# A nanobody against archaeal ribosomal protein eL31

Target, the large ribosomal subunit protein eL31: MERVYTVPLGRAWNAQGYRRSEKAMTLLKEFTKRHMKPTEIVIDTAVNEAIWARGIYKPPRKIRVKMTRDGEGVVTVTMAEGEG

Starting nanobody (VHH): QVQLVESGGGLVQAGGSLRLSCAASGFTVSTSMMGWYRQAPGKQRELVAAILSSGKIDYGDSVKGRFTISRGNAKNTVYLQMNSLSVEDTAVYYCARIKYRYSKYDGDEGDYYWGQGTQVTVSS

This is the structural model for those sequences.
């Protein structure tokens, strides 16, 4: 099963300083849990790089990703640009 | 298999310098997002330096200007040069390949590949 989402990350900017990019990763994980009901989430390196591209303080306010769920419930999160 | 081995820790006087190394195997450092973390007793793990696969670097505010992350691609190694050390820098320092892998039951931790850590102790 494969779906494309635009995941809102703007609430990460409510976190203090060096936690913002880590908070953005938490928001992505929470969104994925809510929408894909995974047993495990694997975030591809390209997605990590996009969230951290402007350093540890400046995550993007949204990110467009592809989520692919396998038969065991493992959801892999990849960048959607290669698909769209 | 992925393996990270930190070295270079030890006891150093305040104001001194120390260079940490992190030898990587099982993956290519130059195409990975790498970071140095530290954890002092009773405190949460803290990201102090990161280097992206693009070569872009960032530091935590408490270490900016004093610490320098770099990589030696020929040796597949990441370095942390630490200058002007103070007692507040005392911690176990961990090299990490940052790759977020997360069970819905596991709380906030991502899926990192960690070394065993190297102790840095700064005395006054």
């Amino acid at each position: 099963m494969e779906r494309v989402y635009t995941v809102p990350l703007g609430r990460a900017w409510n976190a203090q300083g060096y936690r913002r990019s880590e908070k953005a990763m938490t928001l992505l994980k929470e969104f994925t849990k809510r929408h894909m009901k995974p047993t495990e989430i694997v975030i591809d390196t390209a997605v990590n790089e996009a969230i951290w591209a402007r350093g540890i303080y400046k995550p993007p306010r949204k990110i467009r990703v592809k989520m692919t769920r396998d038969g065991e419930g493992v959801v892999t999160v990849t960048m959607a640009e290669g698909e769209g | 298999q992925v393996q990270l081995v930190e070295s270079g820790g030890g006891l150093v006087q305040a104001g001194g310098s120390l260079r940490l190394s992190c030898a990587a195997s099982g993956f290519t450092v130059s195409t990975s997002m790498m970071g140095w973390y530290r954890q002092a007793p009773g405190k949460q793990r803290e990201l102090v330096a990161a280097i992206l696969s693009s070569g872009k670097i960032d530091y935590g505010d408490s270490v900016k200007g004093r610490f320098t992350i770099s990589r030696g691609n020929a040796k597949n190694t990441v370095y942390l040069q630490m200058n002007s050390l103070s007692v507040e820098d005392t911690a176990v320092y961990y090299c990490a390949r940052i790759k977020y892998r997360y069970s819905k039951y596991d709380g906030d931790e991502g899926d990192y590949y960690w070394g065993q850590g190297t102790q840095v102790t700064v005395s006054s």

The site had two parts. The binder's CDR3 loop paired backbone to backbone with a target strand at Ile41 and Ile43, beside a helix bearing Met25, Lys29 and Lys33. CDR1, CDR2 and framework residues gathered around target Glu49, Trp52 and the loop from Gly55 to Tyr57.

All structures and binding effects were computed, not measured. Each mutant was made from the best design so far, called the template. Numbering ran sequentially along each chain, without an antibody scheme.

## CDR3 along the target strand

The first mutant combined Asp58Gly and Tyr102Asn. Binder Asp58 had hydrogen-bonded to the backbone of target Ile56, while Tyr102 had lain against target Lys29, Lys33 and Ile41. Predicted binding went down, and the template stayed. The complex could not be modelled reliably, though both changes plausibly removed useful contact surface.

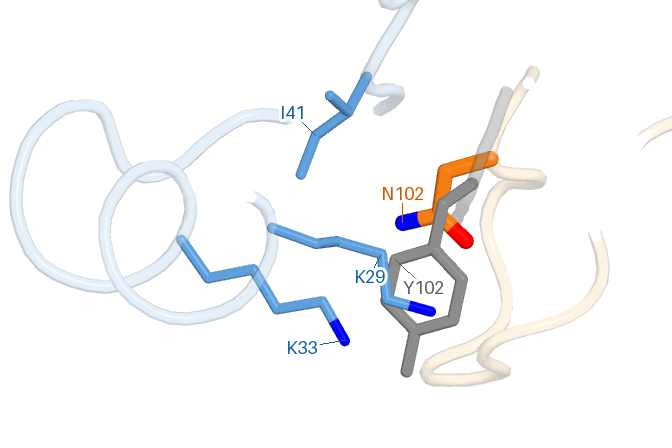
Tyr102Asn near target Lys29, Lys33 and Ile41, with the old side chain gray, the new one orange and target residues blue. In every panel, a dashed line is a polar contact in that particular model; the text follows the consensus of the predictions, so the two can differ.

Ile98Tyr, Tyr102Leu and Asp108Thr replaced the same tyrosine and two residues that had only grazed target Asn48 and Lys29. Under these changes, modelled binding was far better, and the mutant became the template. Tyr98 met target Met25 and Asn48 and hydrogen-bonded to Lys29. Leu102 kept the backbone bond to target Ile41, and Thr108 found no steady partner. Tyrosine's longer reach at 98 may have helped, but was not tested alone.

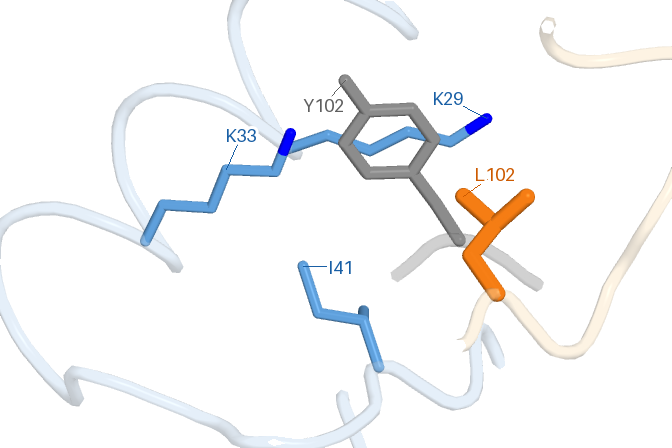
Tyr102Leu beside target Lys29, Lys33 and Ile41.

Tyr100Phe and Leu102Phe altered side chains that had rested on target Thr45 and Asn48, and on Lys29, respectively. Following these changes, the complex showed improved predicted binding, and both were carried forward. Each phenylalanine kept its backbone pairing and gained contact with target Ile43. Covering this hydrophobic residue may have outweighed the loss of binder Tyr98's hydrogen bond.

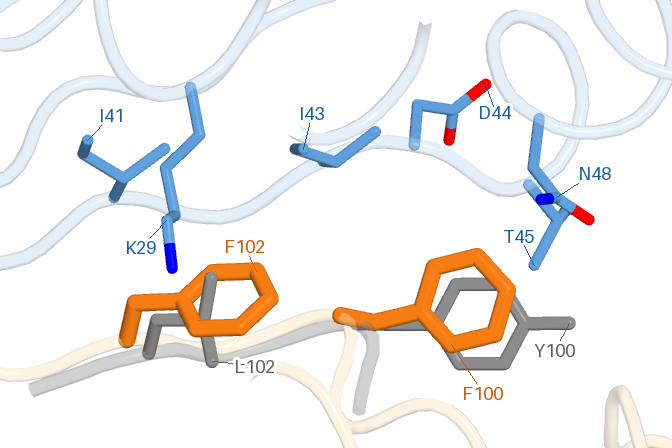
Tyr100Phe and Leu102Phe among target Lys29, Ile41, Ile43, Thr45 and Asn48.

## CDR2 and CDR3 across the site

Tyr59Lys changed a residue at the fringe of target Ile56 and Tyr57, while Phe100Glu removed the ring from target Ile43, Thr45 and Asn48. With these swapped in, the nanobody was predicted to be a far weaker binder. Glu100 hydrogen-bonded to target Thr45 but lost the ring's packing, suggesting that a carboxylate suited this partly nonpolar patch poorly.

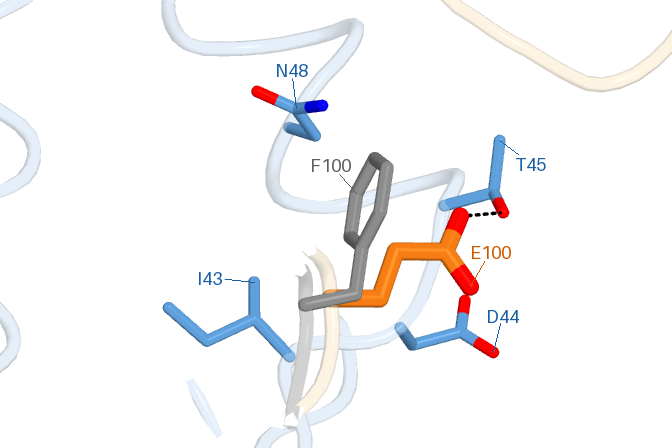
Phe100Glu beside target Ile43, Thr45 and Asn48.

Leu52Ile came with Tyr105Leu. The leucine had sat against target Glu49 and Trp52, and the tyrosine had brushed Thr39. Computed binding fell sharply. In a shifted pose, Leu105 reached target Lys33 and Pro38 through Ile41, but Ile52 lost target Glu49 and binder Leu47 left target Trp52. The gains at one end apparently did not repay the disturbance at the other.

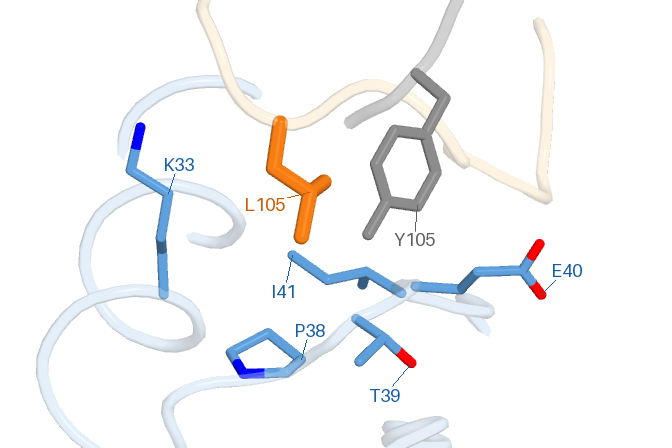
Tyr105Leu near target Lys33 and Pro38 through Ile41, with the old binder laid onto the new pose.

Ser53Asn and Tyr112Ile replaced a serine whose backbone bonded to target Glu49 and a tyrosine lying on target Glu22. Under this pair, predicted binding was much worse. Asn53 engaged target Thr45 and Asn48, while binder Phe100 lost its packing on target Ile43 and Thr45, perhaps crowded by its larger neighbour.

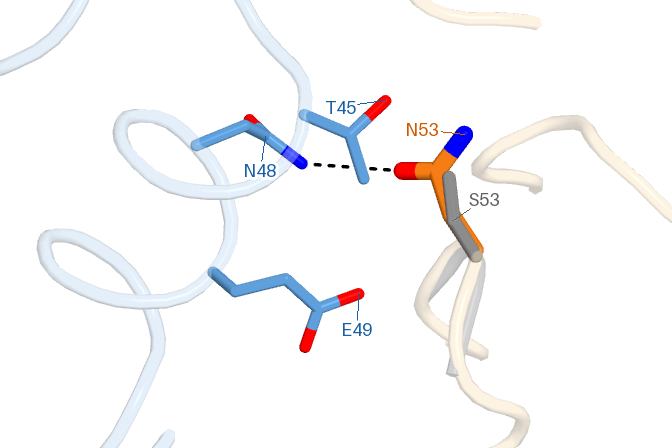
Ser53Asn beside target Thr45, Asn48 and Glu49.

Arg101His, Lys104His and Tyr105Glu came together. The arginine had formed a salt bridge with target Glu40, and the other two had bordered target Thr39. The modelled complex showed greatly impaired binding. His101 made a hydrogen bond in place of the bridge, and a more negative loop probably matched the acidic target residue less well.

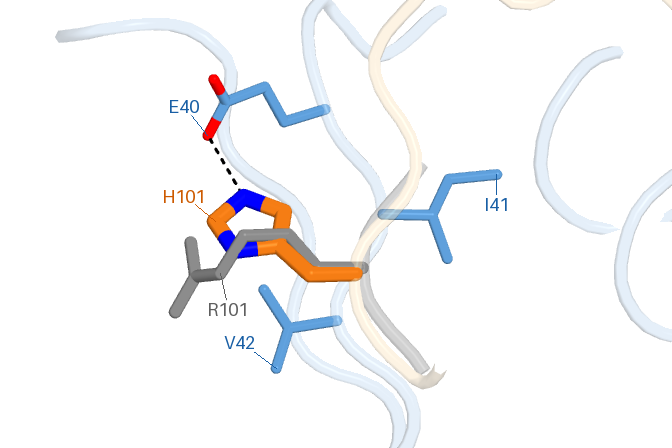
Arg101His beside target Glu40, Ile41 and Val42.

Met33Phe, Ser53Tyr and Phe100Gln changed residues touching target Trp52, Glu49 and Ile43, respectively. The nanobody ended up a weaker binder in the prediction. Both new rings added packing at target Asn48, while Gln100 traded packing for a hydrogen bond to the target Ile43 backbone. Lost hydrophobic cover was again a possible cause.

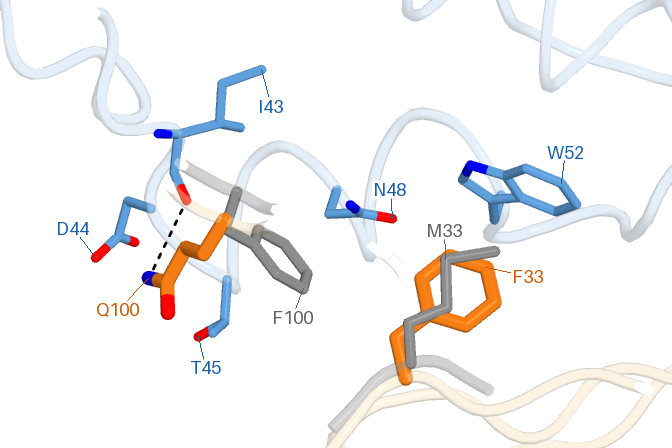
Phe100Gln and Met33Phe near target Ile43, Thr45, Asn48 and Trp52.

Ser54Tyr accompanied Phe102Leu. The serine had hydrogen-bonded to target Glu49 through backbone and side chain, and the phenylalanine had covered target Lys29, Ile41 and Ile43. Predicted binding dropped steeply, and no dependable structure emerged. Because an earlier template had tolerated Leu102, suspicion fell on the bulky replacement for Ser54.

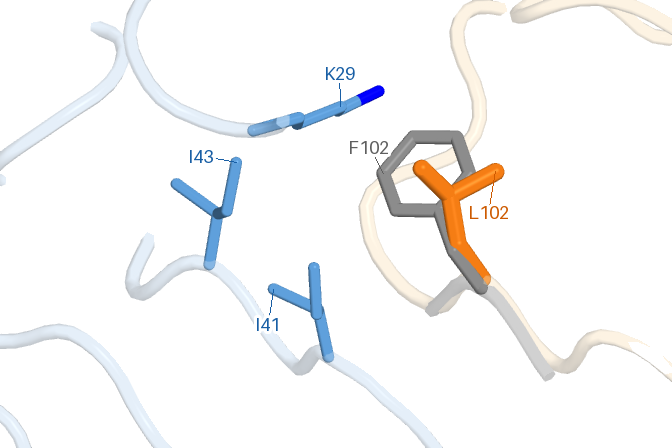
Phe102Leu beside target Lys29, Ile41 and Ile43.

Asp58Leu, Tyr98Ile and Ser103His altered residues that had, in turn, held target Gly55 and Ile56, leaned on Met25, and skimmed Thr39 and Glu40. Under these changes, computed binding was worse. His103 hydrogen-bonded to target Glu40, but Leu58 lacked the aspartate's hydrogen bond, Ile98 made no lasting contact, and Phe100 came unpaired from target Ile43. These losses likely dominated.

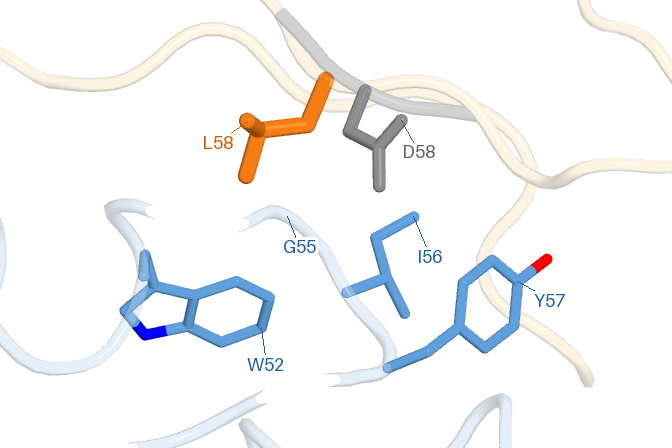
Asp58Leu near target Trp52, Gly55, Ile56 and Tyr57.

Lys56Arg and Tyr105Phe replaced a lysine bonded to the backbone of target Ala53 and a tyrosine barely reaching target Thr39. Afterwards, the complex showed severely impaired predicted binding. Arg56 kept the bond, Phe105 had no steady contact, and binder Phe100 lost its packing on target Ile43. The contacts did not explain so large a drop.

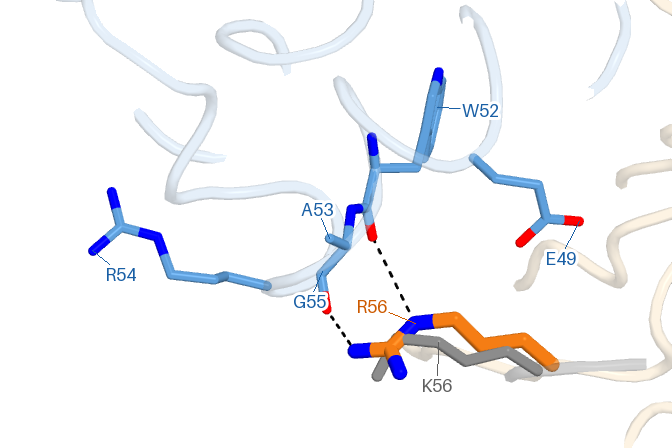
Lys56Arg near target Trp52, Ala53 and Arg54.

Leu52Phe and Tyr59Arg changed the leucine on target Glu49 and Trp52 and the tyrosine near Ile56 and Tyr57. The result was expected to be a much weaker binder. Arg59 remained peripheral, and Phe52, like isoleucine before it, kept target Trp52 but lost Glu49. Leucine's shape may have let it span both.

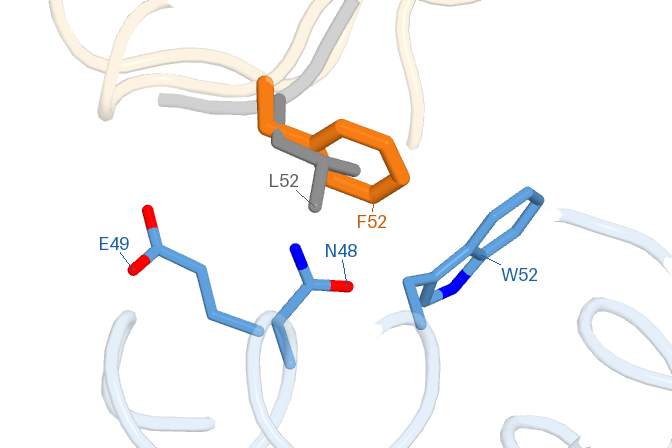
Leu52Phe beside target Asn48, Glu49 and Trp52.

## CDR3 between the strand and the lysine-bearing helix

Phe102Leu was paired with Lys104Pro. The phenylalanine had touched target Lys29, Ile41 and Ile43, and the lysine had paired its backbone with target Thr39. Predicted binding went up, and this mutant became the template. Leu102 kept its strand pairing, while Pro104 nestled against target Lys33, Pro38 and Thr39 and took a backbone hydrogen bond from that lysine. Binder Tyr105, Asp106 and Thr108 also gained helix contacts. Proline, rigid and lacking an amide hydrogen, may have steered the loop toward the helix.

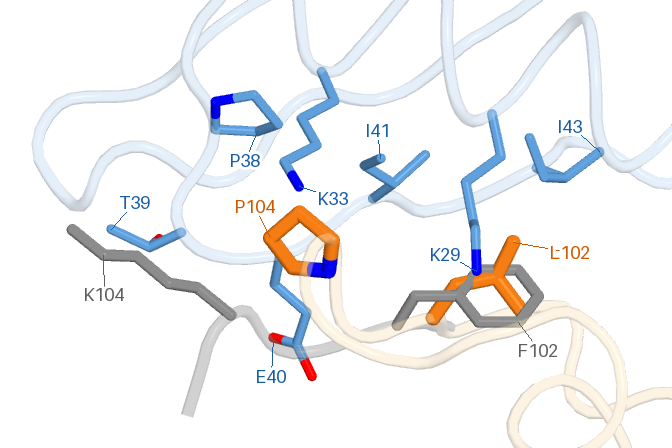
Phe102Leu and Lys104Pro among target Lys29, Lys33, Pro38, Thr39, Ile41 and Ile43.

Phe100His and Pro104Asp replaced that proline and the ring on target Ile43 and Asn48. Under these changes, modelled binding was far worse. His100 hydrogen-bonded to target Ile43 without packing against it, and Asp104 formed a salt bridge with target Lys33. Polar links seemed a poor substitute for close nonpolar fit.

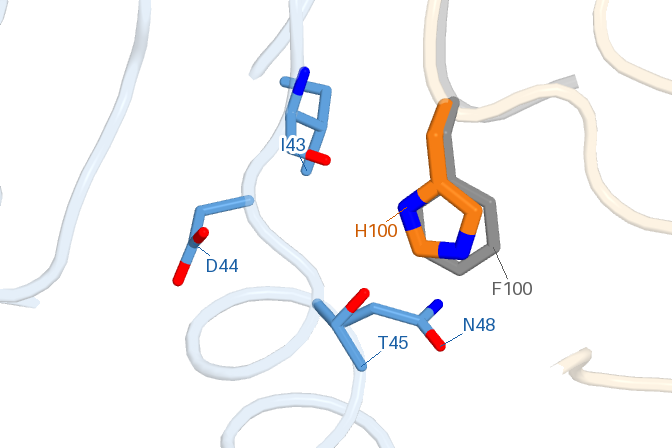
Phe100His beside target Ile43, Thr45 and Asn48.

Asp111Phe and Tyr112Phe changed an aspartate salt-bridged to target Lys29 and a tyrosine loosely near target Glu22 and Trp52. The computed complex showed heavily impaired binding. Phe111 lay across target Met25, Thr26 and Lys29, but binder Phe100 and Leu102 each lost packing. The charge pair had probably helped position the loop.

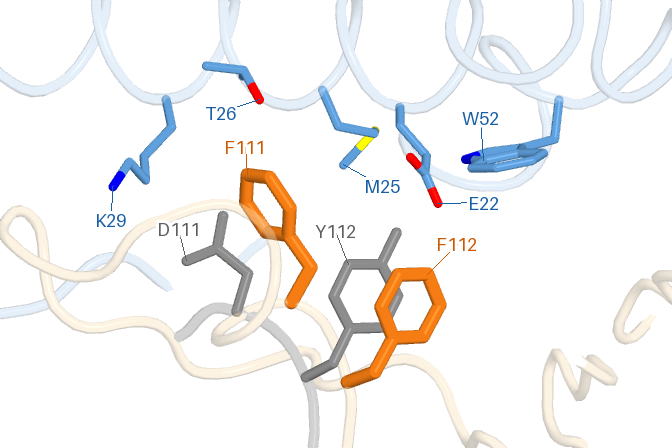
Asp111Phe and Tyr112Phe near target Glu22, Met25, Thr26, Lys29 and Trp52.

## Around target Trp52 and Glu49

Asp58Tyr and Phe100Trp enlarged residues hydrogen-bonded to the target backbone at Ile56 and Ile43. With them, the nanobody was predicted to bind far more weakly. Tyr58 bonded to the backbone of target Trp52 instead, while Trp100 lost its pairing and scarcely met the strand. The indole was possibly too large.

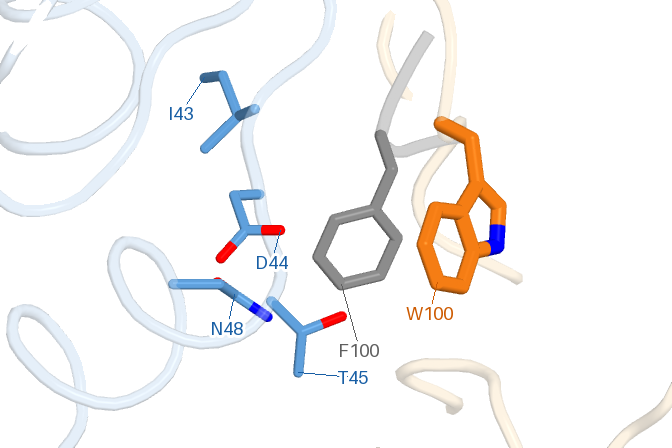
Phe100Trp beside target Ile43, Thr45 and Asn48.

Leu52His, Ser54Arg and Tyr59Gly replaced two partners of target Glu49 and a marginal neighbour of target Ile56 and Tyr57. Predicted binding went down greatly. Arg54 made a salt bridge with target Glu49, but His52 touched only target Trp52, and the backbone bonds from binder positions 53 and 54 vanished. The glutamate appeared to favor a snug serine turn over simple opposite charge.

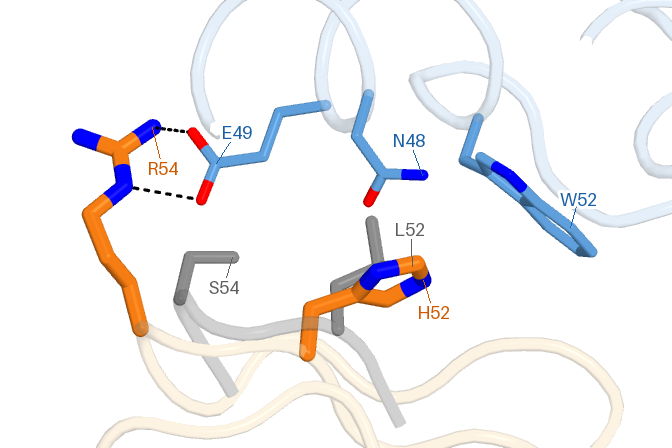
Leu52His and Ser54Arg near target Asn48, Glu49 and Trp52.

## CDR3 beside target Lys29

Pro104Asn and Asp111Glu altered the proline against target Lys33, Pro38 and Thr39 and the aspartate bridged to target Lys29. Under this pair, expected binding was much worse. Glu111 kept the bridge, but Asn104 paired with target Thr39 and binder Thr108 left the helix, suggesting that the loop had rearranged.

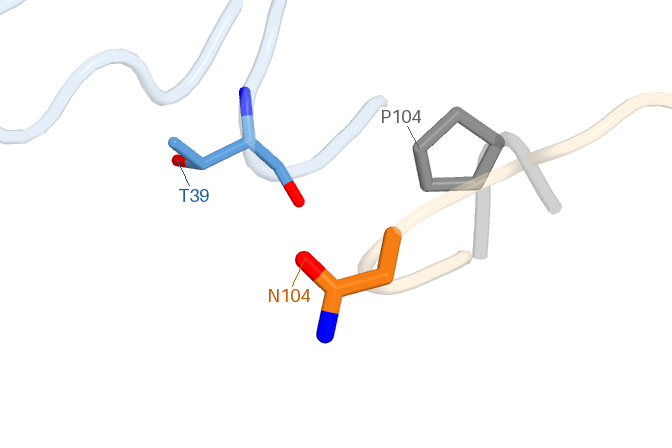
Pro104Asn beside target Thr39, with the old binder laid onto the new pose.

Leu102Trp and Asp106Glu changed a leucine resting on target Lys29 and Ile43 and an aspartate whose backbone bonded to that lysine. Following them, the complex showed strongly impaired predicted binding. Trp102 packed against target Ile41 instead of Ile43, and binder Glu106 and Thr108 lost their helix contacts. Excess bulk may have displaced the loop.

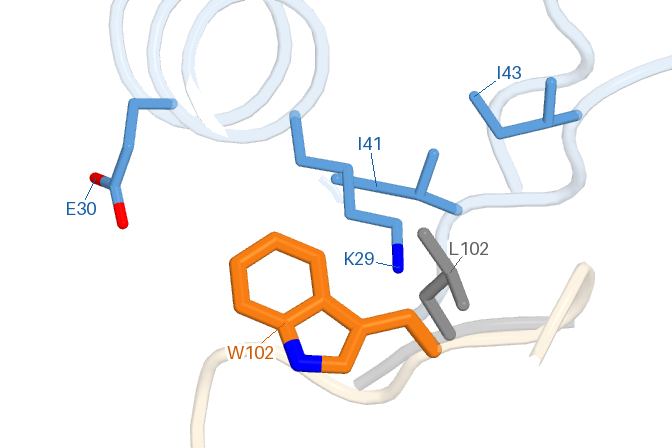
Leu102Trp near target Lys29, Glu30, Ile41 and Ile43.

## The whole interface

The best design was the template established by Phe102Leu and Lys104Pro: QVQLVESGGGLVQAGGSLRLSCAASGFTVSTSMMGWYRQAPGKQRELVAAILSSGKIDYGDSVKGRFTISRGNAKNTVYLQMNSLSVEDTAVYYCARYKFRLSPYDGTEGDYYWGQGTQVTVSS

It differed from the start by Ile98Tyr, Tyr100Phe, Tyr102Leu, Lys104Pro and Asp108Thr. Its interface was confidently modelled, and its predicted binding was far better than the starting nanobody's.

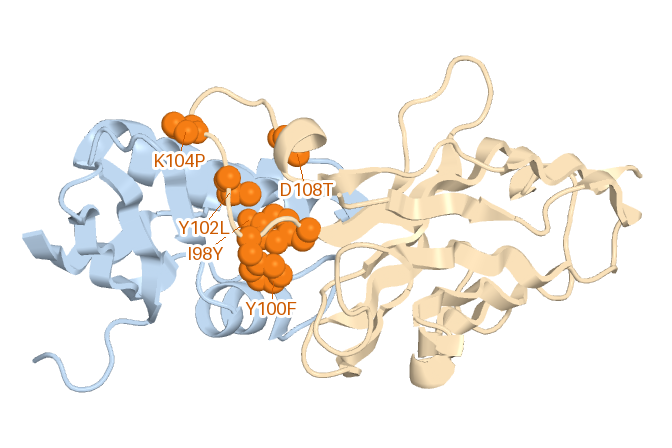
The final complex, with the target pale blue, the binder pale orange and side chains that differ from the start as orange spheres.

No change was made alone, so individual preferences remained inferences. The predictions favored a CDR3 paired with target Ile41 and Ile43, with phenylalanine at binder position 100, leucine or phenylalanine at 102, and Arg101 facing target Glu40. Along the helix, they favored Tyr98 on target Met25, Pro104 against target Lys33 and Asp111 bridging to target Lys29. In CDR2, they favored Leu52 spanning target Glu49 and Trp52, small serines at 53 and 54, and Asp58 bonded to the target backbone.

They disfavored mutants with tryptophan at binder positions 100 or 102, glutamate, glutamine or histidine at 100, or larger residues in the serine turn. New contacts generally did not compensate for disturbing the strand pairing or uncovering target Ile43.